# Designing a nanobody against a DUF2116 family protein

The target was a DUF2116 family Zn-ribbon domain-containing protein from Sphingobacterium, and the sequence used may represent one domain of it. The site lay on a set of strands, their adjoining loops and the end of the chain. The binder was a 125-residue nanobody. All structures and binding effects described here were computed, and none was measured experimentally.

Target sequence: MKIAERVCIECNSTLKGRSDKRFCDDGCRNNYNNRLNSNQTSYVRTVNAVLRKNRKILMESLTEGHKVKVDKTILIEAGFQFDFFTHQYKTTAGKVYIFVYEYGYLPLKDDQFLLVKKFE

Starting nanobody: QVQLQESGGGLVQAGGSLRLSCAASGHTRSIAAVGWFRQAPGKEREFVGAIGWRGGSTSYADSVKDRFTISRDNAKNTVYLEMNNLKPEDTAVYYCAAAPFESGLGPDADDDPYWGQGTQVTVSS

Structure prediction before any mutation:
Amino acid sequence: MKIAERVCIECNSTLKGRSDKRFCDDGCRNNYNNRLNSNQTSYVRTVNAVLRKNRKILMESLTEGHKVKVDKTILIEAGFQFDFFTHQYKTTAGKVYIFVYEYGYLPLKDDQFLLVKKFE
Amino acid sequence: QVQLQESGGGLVQAGGSLRLSCAASGHTRSIAAVGWFRQAPGKEREFVGAIGWRGGSTSYADSVKDRFTISRDNAKNTVYLEMNNLKPEDTAVYYCAAAPFESGLGPDADDDPYWGQGTQVTVSS
Repeated sequence: MKIAERVCIECNSTLKGRSDKRFCDDGCRNNYNNRLNSNQTSYVRTVNAVLRKNRKILMESLTEGHKVKVDKTILIEAGFQFDFFTHQYKTTAGKVYIFVYEYGYLPLKDDQFLLVKKFE
Repeated sequence: QVQLQESGGGLVQAGGSLRLSCAASGHTRSIAAVGWFRQAPGKEREFVGAIGWRGGSTSYADSVKDRFTISRDNAKNTVYLEMNNLKPEDTAVYYCAAAPFESGLGPDADDDPYWGQGTQVTVSS
């Protein structure tokens, strides 16, 4: 039976020394940990970027005040991504507001939206 | 449960000024915003303006934007409507309403806000 060589997880070089050694040096350990951390958070960063962009689109489309009615094409042409939001609020009459942080919208008839801003 | 009480209504000449008060009591921590509405005889209740309960941001109807000011006094749980340069068409019963914290929005009749009893404002020419 052939004894398998122990190798560095990052660079695949043969390891010497302690039986629990996993990396040949601090450089390989740091590279491995940096890639692992980047992979673990990449999707979160992507979603956060989409949410921030959506919030900015609503803020700029509203301009000032706490309400404005707009055509749906305003959001579509700005690149708004309707699948990404933070939460919803349903009124007692059954209207469903969709929020991206402090900004939101309510779908209306005739391809319009009511854009809103929470009071602070 | 929140209770609202308006005060400060009355008769005023055109061009004059009046300040209304809306005192809130009860579960006031559940309030997101307080708004003012008015209803003239034979007309529908219309939005006048609103103020955030904690942050103080404001919104006004276009018809009153340069004449009316909404403010609040946190220590008294009271919201004010300062009405300047009053016109006969401002004659109405004025109501305050409180919106629930959960929405973060201003009061809306379709979202079952807490209503005050109303105070009459009459502007003579």

Numbering runs sequentially along each chain rather than following an antibody scheme. Substitutions always refer to the binder, and each mutant was built from and compared with the running best.

In the starting model, the target's F119 lay against the binder's A33 in CDR1 and A50 and S59 in CDR2, and its backbone hydrogen-bonded to that of G104 in CDR3. Binder residues 55 to 57 hydrogen-bonded to the backbone of the target's terminal E120. Further along CDR3, E102 and S103 rested on the target's Y89, L105 met its Y97, F99 and V116, and residues 110 to 112 engaged its Y89, T91, T92, A93 and K95.

## S57D

When S57D was made, the binder was predicted to bind the target better. The original CDR2 serine had hydrogen-bonded to the backbone of the target's E120. Aspartate kept such a bond, added one to the target's H66 and lay against both residues. A carboxylate is a good partner for histidine, and this gain apparently outweighed the nearby negative charge of E120. S57D was carried forward.

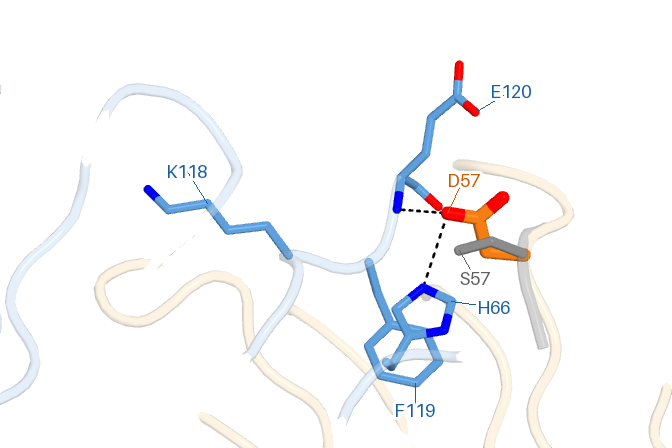
S57D beside target H66, F119 and E120, with the old side chain in gray, the new one in orange and target residues in blue. In every panel, a dashed line is a polar contact in that particular model; a bond that most other predictions lack is treated as absent in the text.

## P100Y

Against the target, the P100Y mutant performed worse than the running best in the prediction. This CDR3 proline only grazed the target's Y89, and tyrosine found no stable contact. Proline restricts the backbone, so its value may have lain in shaping the loop.

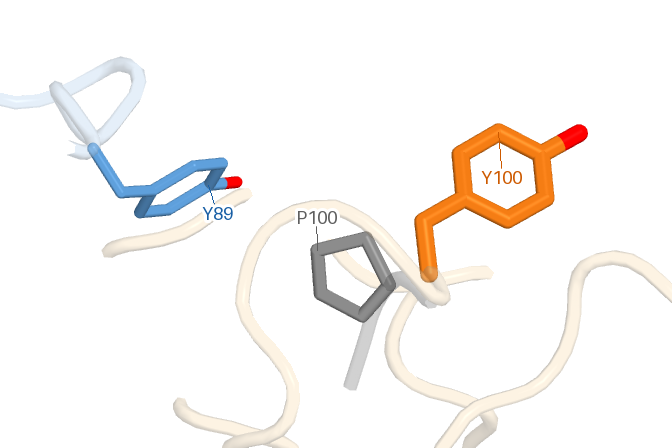
P100Y shown with target Y89.

## P100V and S103W

For P100V with S103W, predicted binding was lower. Valine lost proline's light touch on the target's Y89. Tryptophan kept serine's contact with Y89 and also reached the target's F99. The added aromatic contact did not make up for whatever the pair cost, possibly the loop-shaping effect of proline.

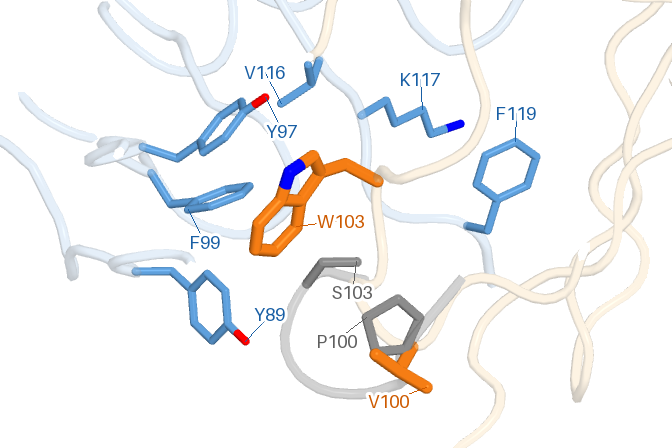
S103W and P100V near target Y89, Y97 and F99, with the old binder laid onto the new pose.

## I51M and D57N

Once I51M and D57N were in the sequence, expected affinity was lower. In CDR2, methionine skimmed the target's F119 as isoleucine had. Asparagine still lay against the target's H66 but lacked aspartate's hydrogen bonds to H66 and the E120 backbone. Removing the charge near E120 thus brought no net benefit in this pair, perhaps because those bonds went with it.

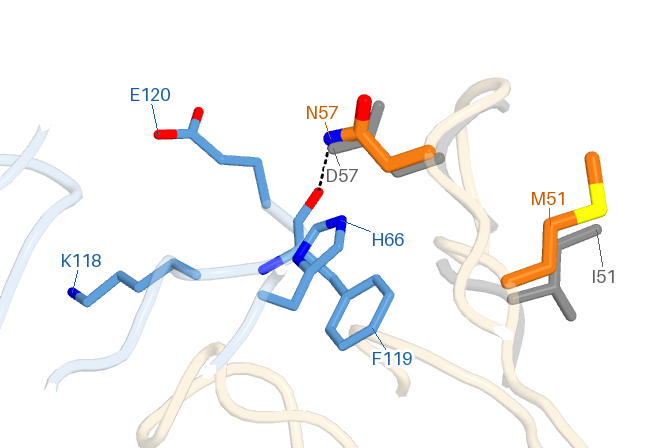
D57N and I51M with target H66, F119 and E120.

## G56H and L105Y

The computed result for G56H with L105Y was a setback. Histidine, like the glycine before it, made only marginal contact with the target's E120. Tyrosine retained leucine's contacts with the target's Y97, F99 and V116 and added Y89, but the binder's D57 lost its bond to H66. Either larger side chain might have disturbed the fit.

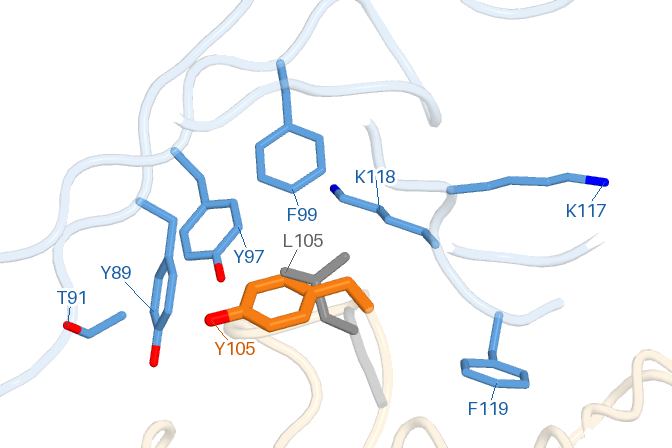
L105Y among target Y89, Y97 and F99.

## D57S and P100F

In this model, D57S with P100F appeared to leave the binder far worse at binding the target. Serine hydrogen-bonded to the target's H66 but gave up aspartate's contacts with E120, while phenylalanine at 100 made no lasting contact. The pair undid a favorable substitution and removed the proline again, so both probably contributed.

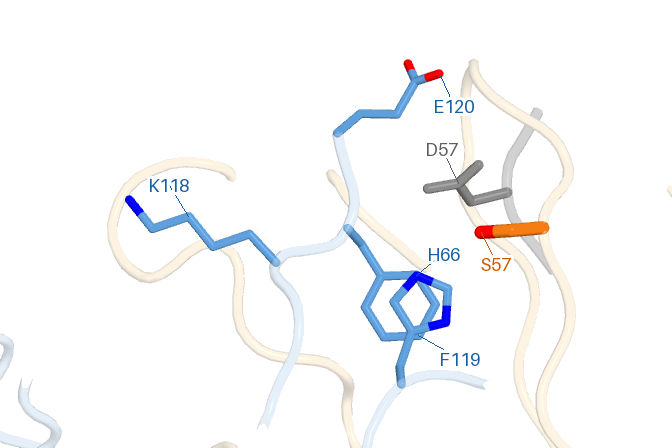
D57S with target H66, F119 and E120.

## S103G and L105Q

With S103G and L105Q made, the binder was expected to bind worse. Glycine lost serine's contact with the target's Y89, and glutamine lost leucine's hold on the target's Y97, F99 and V116. A polar amide is a poor match for such a hydrophobic patch, although its effect could not be separated from that of the more flexible glycine.

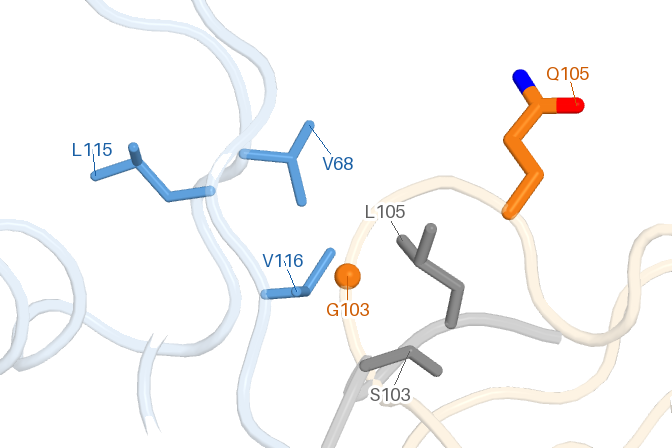
L105Q and S103G with target V68, L115 and V116, the old binder laid onto the new pose.

## G104K and D111I

The mutant carrying G104K and D111I was predicted to perform far worse than the running best. No reliable complex emerged, so only the old contacts could be examined. G104 had bonded backbone to backbone with the target's F119, where a long lysine might not fit. D111 had rested on the target's T91 and formed a salt bridge with its K95, which isoleucine cannot do.

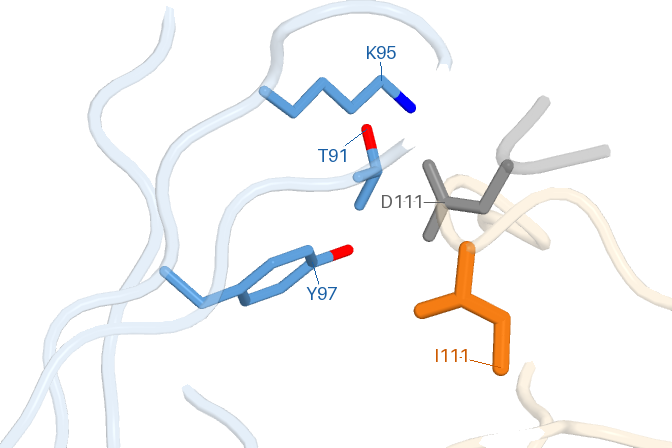
D111I near target T91, K95 and Y97, with the mutant laid onto the earlier design's pose.

## S59A and G106V

For S59A with G106V, computed binding was lower. Alanine lay against the target's F119 as serine had, and valine turned glycine's faint contact with F119 into a firmer one. These contacts did not explain the decline, though a branched residue in place of glycine could have strained CDR3.

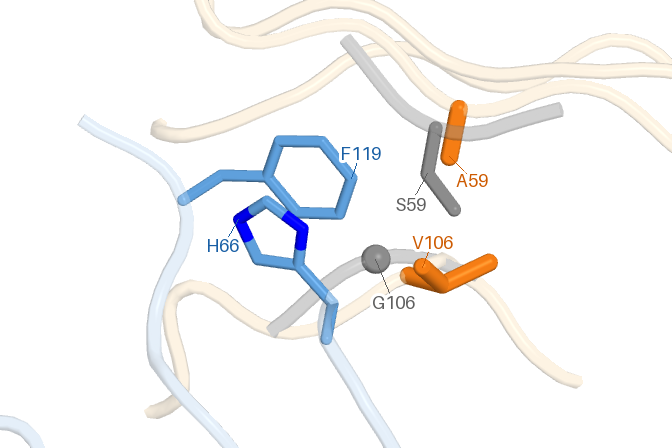
S59A and G106V with target H66 and F119.

## A33E and G52S

Once A33E and G52S were introduced, predicted affinity was far lower. The mutant could not be placed on the target with confidence. A33 had sat against the target's F119, and G52 had brushed F119 and E120. Putting a charged glutamate against a phenyl ring was a plausible cause, but this mutant alone could not distinguish the substitutions.

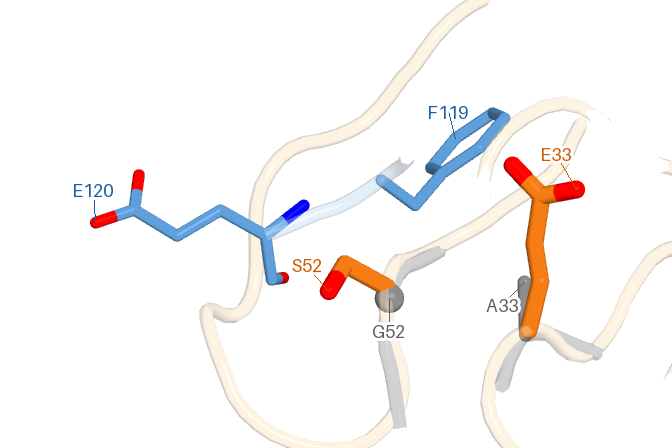
A33E and G52S near target F119 and E120, with the mutant laid onto the earlier design's pose.

## G52V and D111Y

G52V with D111Y amounted to a large predicted setback. Again the binding arrangement was uncertain. Valine added branched bulk where glycine had lightly met the target's F119 and E120, and tyrosine removed the charge that had paired with the target's K95. Crowding, the lost aspartate or both could have been responsible.

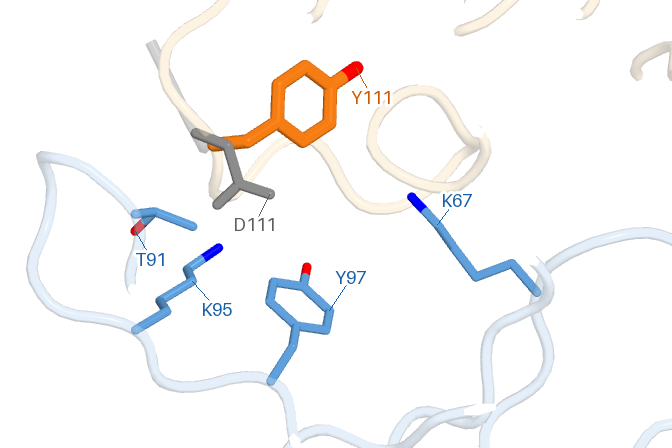
D111Y near target T91, K95 and Y97, with the mutant laid onto the earlier design's pose.

## A50G and D57V

In the model, A50G with D57V left the binder far worse at binding the target. Without the alanine methyl group, position 50 nearly lost touch with the target's F119. Valine at 57 leaned on F119 but had none of aspartate's bonds to the target's H66 and E120. A new hydrophobic contact seemed a poor exchange for these losses.

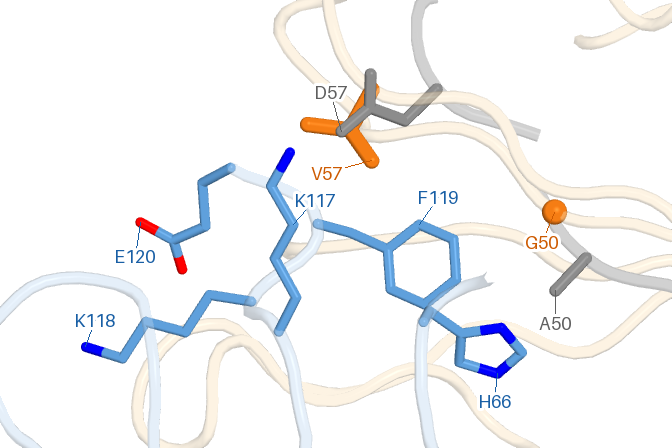
D57V and A50G with target H66, F119 and E120.

## G52S and A109P

When G52S and A109P were made together, the binder was predicted to bind better. Serine settled against the target's F119, which glycine had only brushed. Neither alanine nor proline at 109 had a persistent target contact, though proline may have stiffened CDR3. The binder's D57 gained a backbone-to-backbone bond with the target's E120 as G55 lost one, and D111 came to rest on the target's Y97.

Neither substitution could be credited alone, but the tolerance of serine here pointed to A33E as the main problem in the earlier pair. Both G52S and A109P were carried forward.

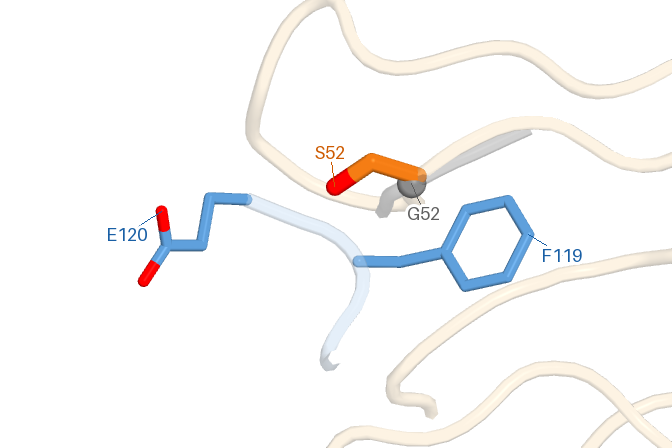
G52S beside target F119 and E120.

## P100D and S103T

Against the target, the P100D and S103T mutant was predicted to fare far worse than the running best. Threonine preserved serine's contact with the target's Y89, whereas aspartate lost proline's slight one. The binder's D108 gained a salt bridge to the target's K95, but D111 let go of the target's Y97. This rearrangement was consistent with P100 organizing CDR3.

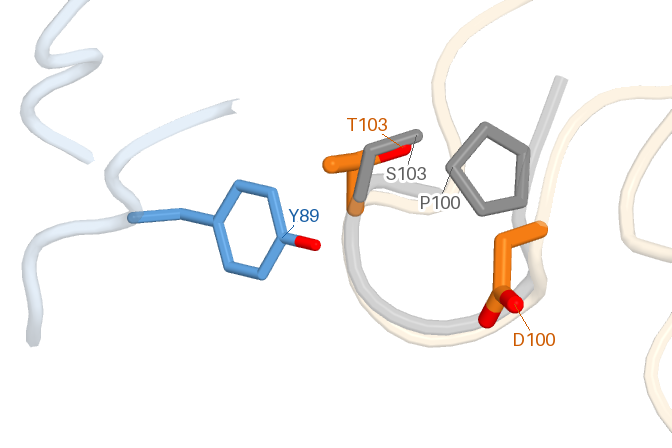
S103T and P100D with target Y89.

## S52Y

For S52Y, expected binding was far lower. Serine had fitted against the target's F119, but with tyrosine no dependable complex was obtained. As the only substitution, tyrosine accounted for the loss, most likely because the space beside F119 could hold a small side chain but not another ring.

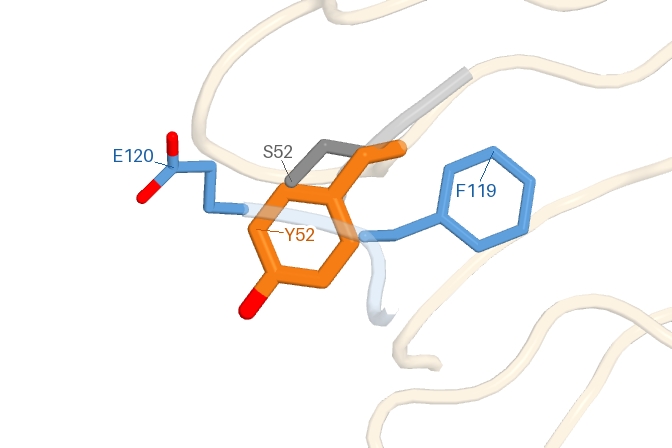
S52Y near target F119 and E120, with the mutant laid onto the earlier design's pose.

## S30G and S59D

Once S30G and S59D were in place, predicted affinity was higher. Position 30 in CDR1 had no regular target contact as serine or glycine. Aspartate at 59 kept serine's contact with the target's F119 and added a hydrogen bond to the backbone of its H66. That bond offered the more direct explanation, although an indirect effect of S30G could not be excluded. Both substitutions were kept.

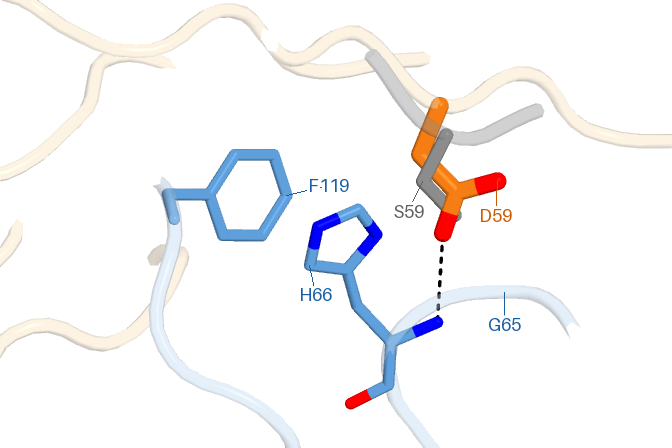
S59D with target G65, H66 and F119.

## The final design

The best design overall carried S30G, G52S, S57D, S59D and A109P. It was predicted to bind far better than the starting nanobody, and its interface was modelled with confidence.

Final nanobody: QVQLQESGGGLVQAGGSLRLSCAASGHTRGIAAVGWFRQAPGKEREFVGAISWRGGDTDYADSVKDRFTISRDNAKNTVYLEMNNLKPEDTAVYYCAAAPFESGLGPDPDDDPYWGQGTQVTVSS

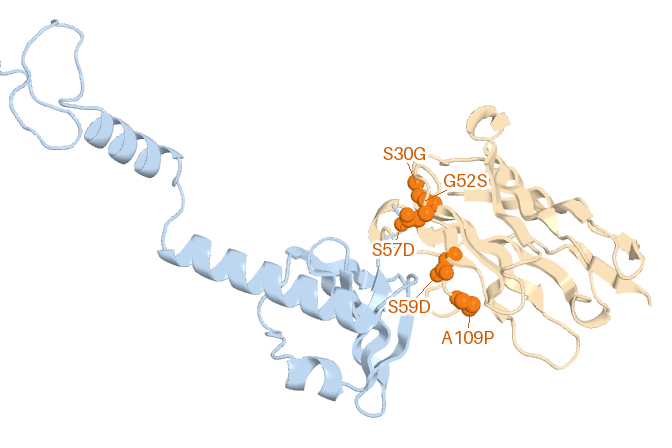
The whole final complex, with the target in pale blue, the binder in pale orange and the side chains that differ from the start as orange spheres.

## What the target wants from a binder

The predictions favored small binder side chains around the target's F119: alanine at 33 and 50 and serine at 52, with G104 bonding to the target backbone. Next to these, they favored aspartates at 57 and 59 to engage the target's H66, with G56 and D57 holding the backbone of E120.

In CDR3, the favored design kept leucine at 105 against the target's Y97, F99 and V116, and E102 and S103 on its Y89. Its acidic stretch met the target's lysines and tyrosine: D108 formed a salt bridge with K67, the D110 backbone bonded to K95, and D111 hydrogen-bonded to Y97. Proline was preferred at 100 and accommodated at 109, probably for loop shape.

The predictions argued most directly against tyrosine at 52 or 100. Paired substitutions also cautioned against charge at 33 or 104, other replacements for P100 or L105, and giving up the aspartate at 57 or 111. Added bulk generally fared poorly even where it made new contacts, and the models preferred a close fit supported by well-placed hydrogen bonds.